User: What surface of the target, a DUF5071 domain-containing protein from Bacillales, does this nanobody cover?

Target: MDVRELIPEHKSDFERIEKLKNRDIESIRPIIPELMQWLQDSNWPIAFDVREILLPFNKDLLPHIRYVLNTSDGEWKYFLLTDFVSQLPKETIAELEHELIQITSNPSESDKYSEVDEAAQHILNSLYG

Starting nanobody: EVQLVESGGGLVQPGGSLRLSCTTSTSNFDFVYLGWYRQAPGKQRELVASILLSGSTYYADSMKGRFTISRDNARNTVFLEMNNLTTEDTAVYYCNAFELLSGGGSAAYWGQGTQVTVSS

Folding the sequences together gives this model.
Amino acid sequence: MDVRELIPEHKSDFERIEKLKNRDIESIRPIIPELMQWLQDSNWPIAFDVREILLPFNKDLLPHIRYVLNTSDGEWKYFLLTDFVSQLPKETIAELEHELIQITSNPSESDKYSEVDEAAQHILNSLYG
Amino acid sequence: EVQLVESGGGLVQPGGSLRLSCTTSTSNFDFVYLGWYRQAPGKQRELVASILLSGSTYYADSMKGRFTISRDNARNTVFLEMNNLTTEDTAVYYCNAFELLSGGGSAAYWGQGTQVTVSS
């Protein structure tokens, strides 16, 4: 079965989530970008499960995280930082230190509106604390 | 009060080089992050390069291979070496420092800027 058929089709697609949980982790790797889309709102019913599926990729998530952080989608960035990046190992979070400081020190208007700068600050505090 | 003073800007021909420096008034140069940003007329301020206390560096894509950031903590100074300059590098260059404060806050500091003009 092609792994692309397992990309969730709606925010309550627990059928596909269960199939993804039973797949070998390397077979999921090609659809990481599509799964990241389901982290746009942590209130979506499958958001927790998608985070749990993605977290084991660890440092391989960094290019995808950086992609989101470079968008103007403040709400996606806020949820990504508060509910996903915060759960990564500290050594992986440290790879984002430049990006986190840039957001905190020089936030865009959308970053301020969605409190992305405050989320980045909180992660930096945990990293140095 | 933390004050950042940039110097080393000026007029240079295309293909030329400049070295910017930024010196702080504080005796403790323990900023976790030092950065160089630039702003051309009518454009938004953009990151050029940054360096962490650890020595880790970051460069915006268009600066890679041409610009080098470094810090000398003993002299309270951060540098930006700019090589192979083009007219698109014409801008005011700003020094930026960042620190985390006790109690969970942070502070960012900005210099007044130094003009770089690349013109034949």

Reply: It covers a mostly helical patch: the target's E97 to S105, the loop residue N106, and a second stretch from Q121 to Y128. Numbering is sequential along each chain, without an antibody scheme, and all mutations are in the nanobody. Structures and outcomes here are model predictions and may not match real binding.

User: The first round is Y58G, in CDR2, where the tyrosine rests against the target's H98. What happens?

Reply: Predicted affinity falls sharply, and the model cannot place the nanobody reliably. Glycine removes the whole side chain and may also loosen the backbone. The starting design remains the baseline.

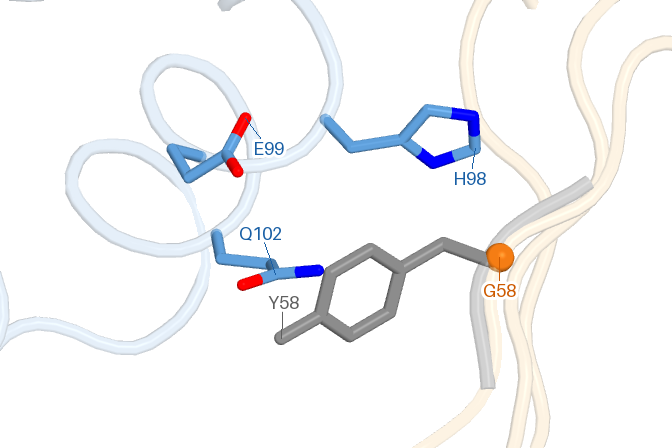
Y58G laid onto the earlier pose near the target's H98, E99 and Q102, with the old side chain gray, the new one orange and target residues blue. Throughout, dashed lines are the polar contacts of just the one model drawn; a bond that most other predictions lack is treated as absent in the text.

User: What about E99Q? This CDR3 glutamate makes no lasting contact with the target.

Reply: It is expected to help and joins the baseline. Glutamine makes no lasting contact either, and the nanobody's G104 loses its backbone hydrogen bond to the target's N125. Removing a negative charge may suit this acidic target, but the contacts don't explain the gain.

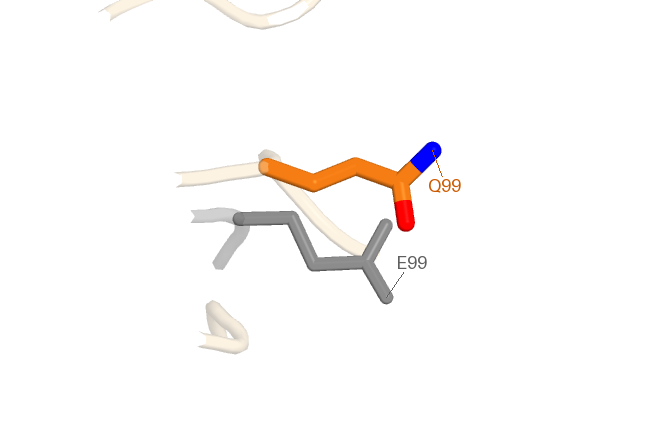
E99Q, with no target residue close enough to draw.

User: And V32I, in CDR1, where valine only grazes the target's I101 and Y128?

Reply: Predicted affinity rises, so it is carried forward. Isoleucine settles against both residues, and the nanobody's G104 regains its bond to the target's N125. The extra carbon probably fills a hydrophobic gap.

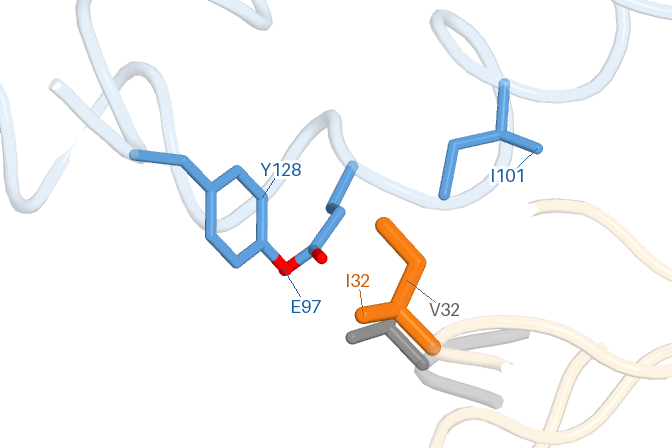
V32I beside the target's E97, I101 and Y128.

User: Next is S56P/Y58R, in CDR2. Serine hydrogen-bonds to the target's H98 through backbone and side chain, while tyrosine lies against its H98 and E99.

Reply: The pair is predicted to weaken binding and is dropped. Proline keeps only the backbone bond. Arginine still contacts the target's H98, forms a salt bridge with its E99 and bonds to its E95 backbone, but comes close to its positive R66. The nanobody's Y33 also gains a bond to the target's Q102. Charge repulsion or the missing hydroxyl could outweigh these additions.

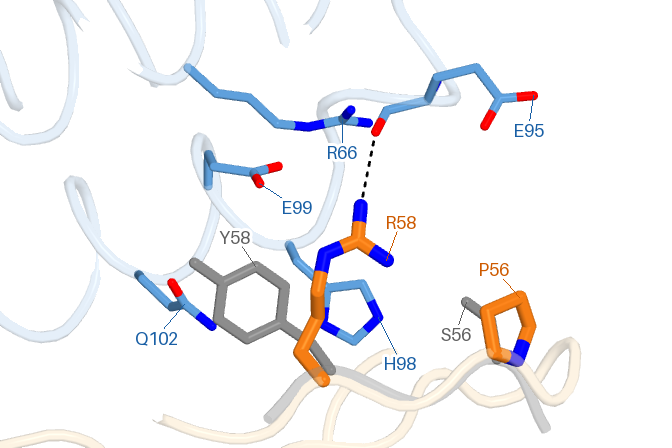
S56P/Y58R among the target's R66, E95, H98, E99 and Q102.

User: How does S50Q fare? This CDR2 serine hydrogen-bonds to the target's H98 and Q102.

Reply: It is predicted to be very damaging, and no dependable pose emerges. Glutamine is probably too long for a spot where a short hydroxyl fits.

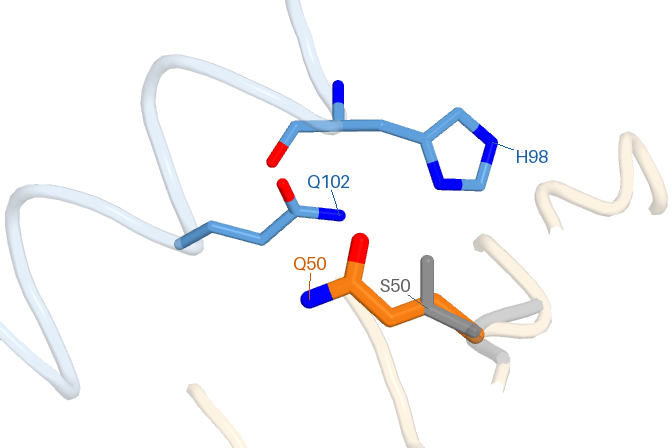
S50Q laid onto the earlier pose near the target's H98 and Q102.

User: Take N28F/Y33S, in CDR1. Asparagine has no stable target contact, and tyrosine leans on the target's I101 and Q102.

Reply: This variant is far less likely to bind, by the model. F28 stays clear of the target, S33 reaches only its I101, and the nanobody's S50 loses its bond to Q102. Added contacts with the target's N106 and Q121 don't compensate. An exposed phenylalanine might disturb the loop, but neither mutation can be singled out.

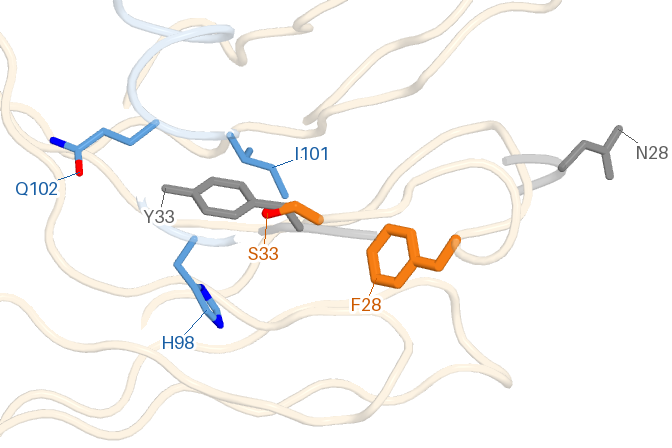
N28F/Y33S with the target's H98, I101 and Q102.

User: What about S102R, at a CDR3 serine that doesn't engage the target?

Reply: Predicted affinity drops steeply, and the baseline stands. Arginine doesn't engage it either, so the contacts offer no explanation.

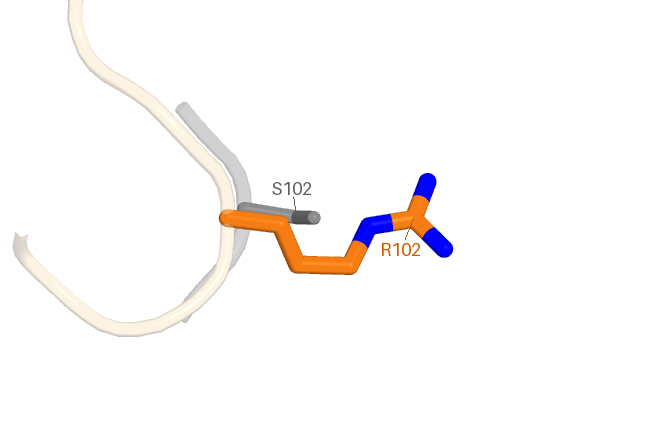
S102R, with no target residue within drawing range.

User: Now F29S/Y33G, in CDR1. Phenylalanine has no persistent target contact, and tyrosine meets the target's I101 and Q102.

Reply: Together they are predicted to strengthen binding, and both enter the baseline. S29 stays off the target, and G33 just brushes its I101. The nanobody's R45 gains a backbone bond to the target's N106, L100 reaches its N125, and S106 nestles against its Q121. Meanwhile, the nanobody's S50 and F98 let go of the target's Q102 and S105, respectively. Smaller side chains may let the nanobody reseat, though neither mutation alone can be credited. Evidently the tyrosine is not essential.

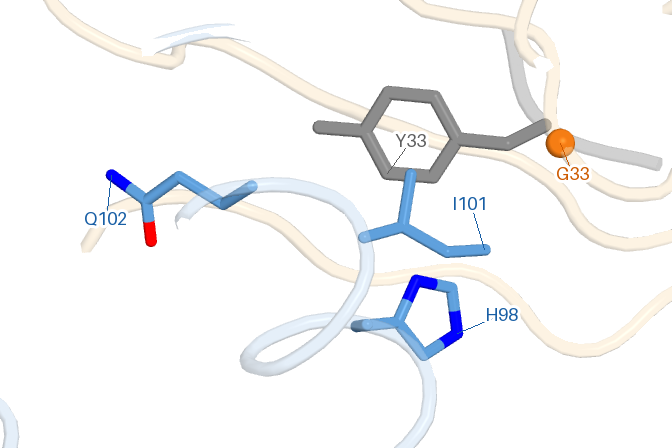
Y33G near the target's H98, I101 and Q102.

User: And D30V, at a CDR1 aspartate with no regular target partner?

Reply: It is predicted to be tolerated, without a gain, and isn't kept. Valine finds no partner either, which probably explains the indifference.

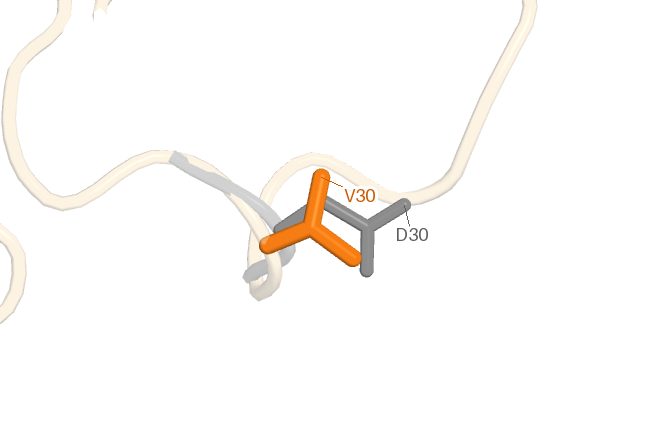
D30V, with no target residue near enough to show.

User: Consider F98V/G104T, in CDR3. Phenylalanine sits against the target's I101, T104 and L124, and glycine's backbone bonds to its Q121 and N125.

Reply: This is expected to hurt badly. Of those target residues, valine retains only I101 and threonine only Q121. The nanobody's S56 loses its backbone bond to the target's H98, although Y37 gains a bond to its S105. Valine may leave a hydrophobic hollow, and threonine may strain a turn suited to glycine; their effects aren't separable.

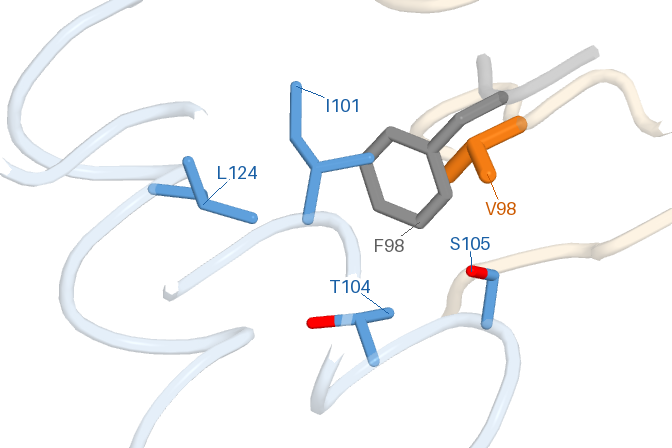
F98V with the target's I101, T104, S105 and L124.

User: What if D30V/S102R are combined? Neither original residue holds on to the target.

Reply: Predicted affinity is about unchanged, as is the baseline. Neither replacement makes a lasting contact. The earlier S102R penalty thus seems to depend on context, perhaps valine or the altered CDR1.

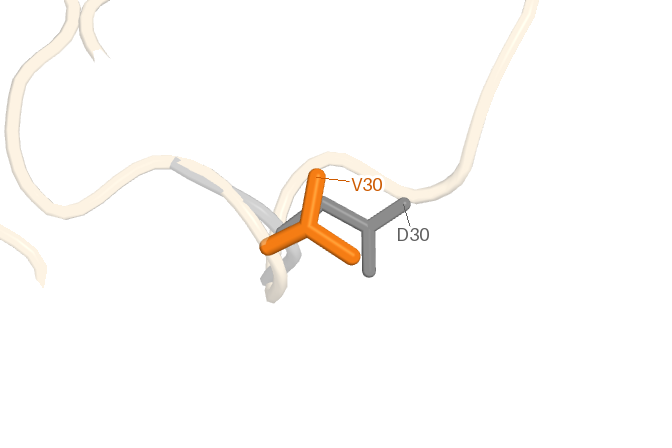
D30V from the paired mutation, with no target residue close enough to draw.

User: How about Y58S, replacing the tyrosine against the target's H98?

Reply: It is predicted to be neutral and isn't adopted. Serine still contacts that histidine, suggesting the ring is dispensable on this baseline. Glycine's earlier result may reflect flexibility or the different background.

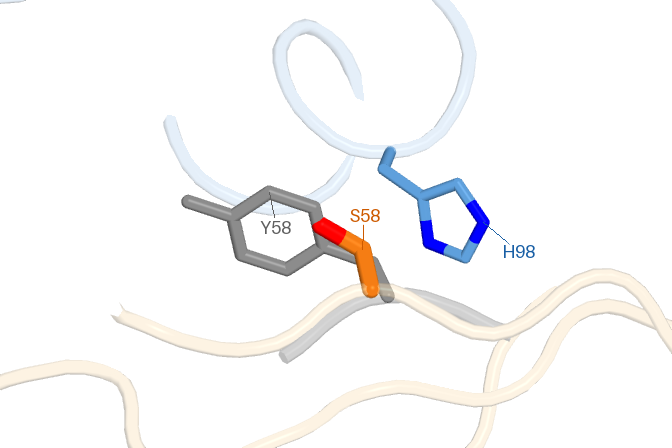
Y58S beside the target's H98.

User: Then I32M/Y58D? Isoleucine contacts the target's I101 and Y128, and tyrosine its H98.

Reply: The pair is predicted to weaken binding greatly, leaving the pose uncertain. Flexible methionine may fit less snugly, or aspartate may be repelled by the target's nearby E99.

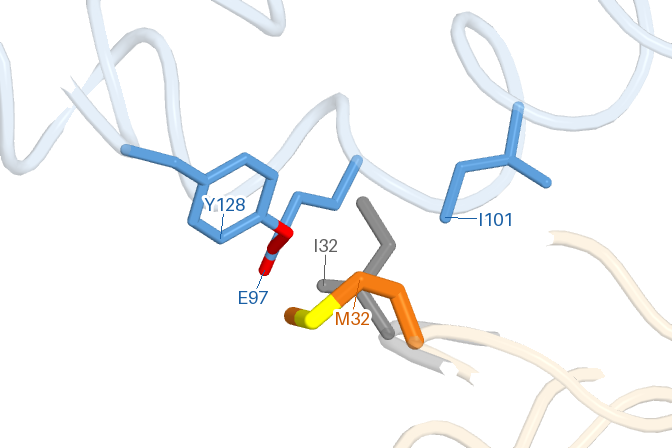
I32M with the target's E97, I101 and Y128.

User: And Y58I/L100F? Tyrosine touches the target's H98, while the CDR3 leucine lies along its L124, N125 and Y128.

Reply: Binding becomes much less likely, by the model, which finds no convincing placement. Phenylalanine could crowd the target helix, or branched isoleucine could sit poorly by the histidine. Neither is tested alone.

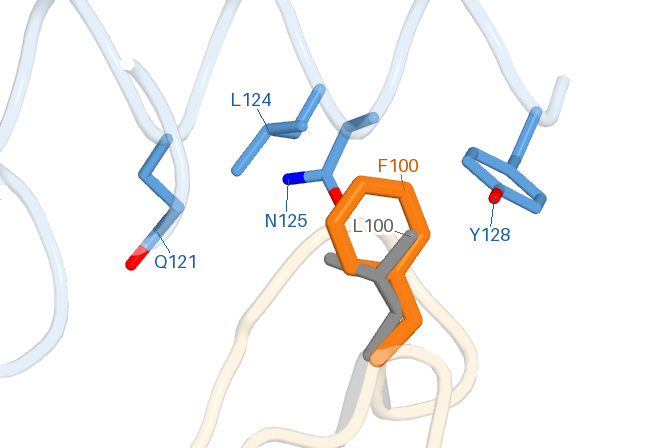
L100F laid onto the earlier pose near the target's Q121, L124, N125 and Y128.

User: What does S106Y do? This CDR3 serine touches and hydrogen-bonds to the target's Q121.

Reply: It is expected to hurt substantially. Tyrosine contacts the target's T104 and Q121 but lacks the hydrogen bond, and the nanobody's L100 slips off the target's N125. The bulky ring probably displaces the loop.

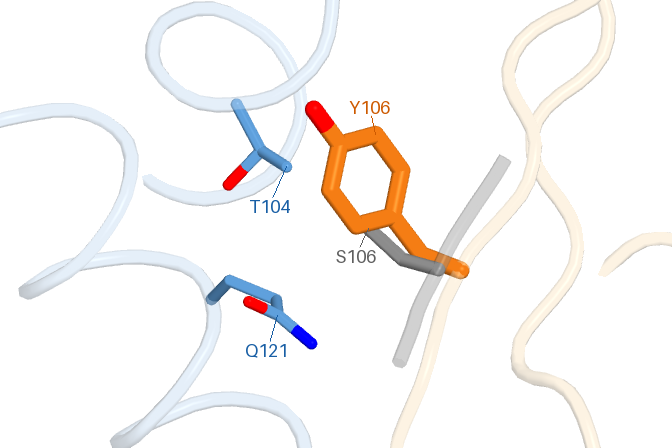
S106Y beside the target's T104 and Q121.

User: And T57D, where the CDR2 threonine only skims the target's H98?

Reply: Predicted affinity holds about level, so the baseline stays. Aspartate's contact is just as faint, suggesting this side chain contributes little.

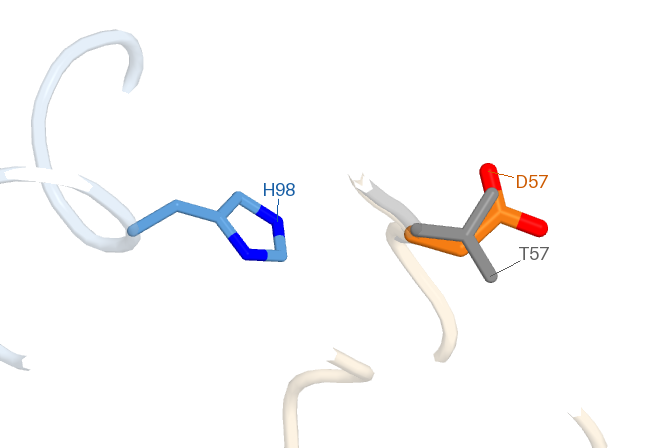
T57D near the target's H98.

User: What about I51N/S106Q? The CDR2 isoleucine scarcely reaches the target's H98, and serine bonds to and rests against its Q121.

Reply: The pair is predicted to be severely damaging, with no trustworthy pose. Asparagine may destabilize a position that usually faces the nanobody core, and glutamine may be too long for serine's place. Either could be responsible.

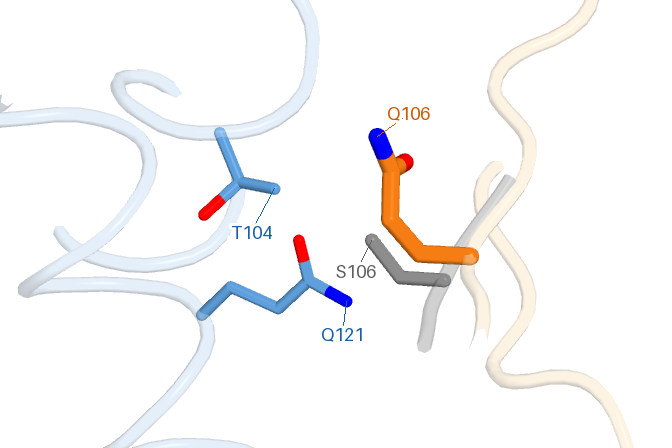
S106Q with the target's T104 and Q121.

User: How does S106L do, at that same serine bonded to the target's Q121?

Reply: Predicted affinity falls a long way. Leucine contacts the target's I101 and T104 and bonds to its Q121 through the backbone. The nanobody's Y37 gains a bond to the target's Q102, and F98 reaches its S105, but Y37 and R45 both lose hold of its N106. Added bulk probably shifts the nanobody off that loop.

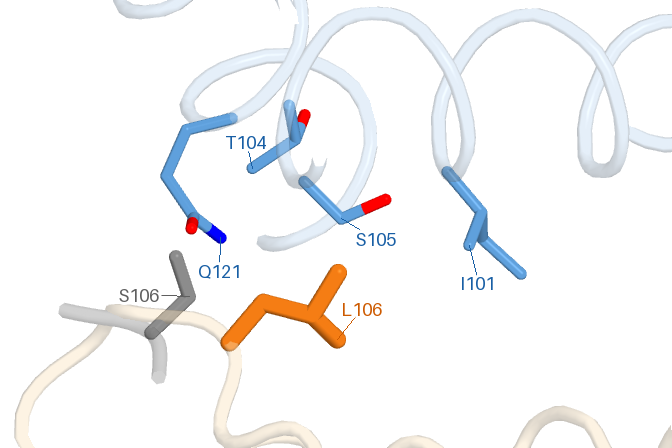
S106L among the target's I101, T104, S105 and Q121.

User: Which design is best overall?

Reply: The baseline carrying F29S/V32I/Y33G/E99Q. It is far more likely to bind than the start, by the model, and its predicted interface is confident.

Final nanobody: EVQLVESGGGLVQPGGSLRLSCTTSTSNSDFIGLGWYRQAPGKQRELVASILLSGSTYYADSMKGRFTISRDNARNTVFLEMNNLTTEDTAVYYCNAFQLLSGGGSAAYWGQGTQVTVSS

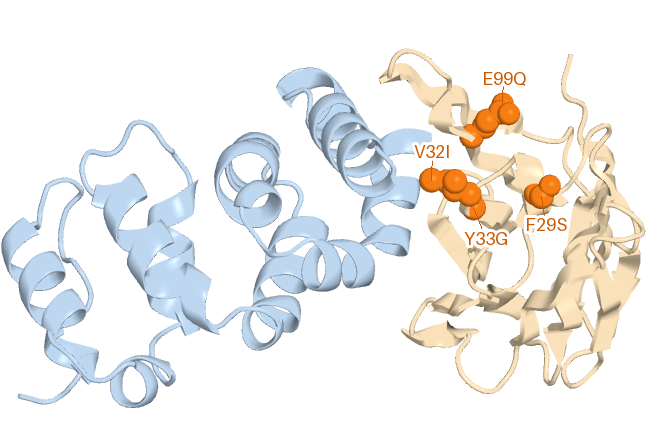
The final complex, with the target pale blue, the nanobody pale orange and side chains that differ from the start as orange spheres.

User: So what does this target want from a binder?

Reply: The predictions favor hydrophobic cover of the target's I101, L124 and Y128, supplied by the nanobody's I32, F98 and L100. Around that, they favor small residues that hydrogen-bond: the nanobody's S50 and S56 at the target's H98, and G104 and S106 along its Q121 and N125. The nanobody's Y37, R45 and W110 hold the target's N106, while L47 and L52 cover its Q102 and E97, though none of these is mutated.

In the nanobody, the predictions also favor neutral glutamine at 99 and the small S29/G33 pair. Position 58 accepts tyrosine or serine, and 30 and 57 allow some freedom. They argue against glycine at 58 and larger side chains at 50 or 106, and, less certainly because the evidence comes from paired mutations, against shrinking F98, enlarging L100 or G104, or putting a charge at 58.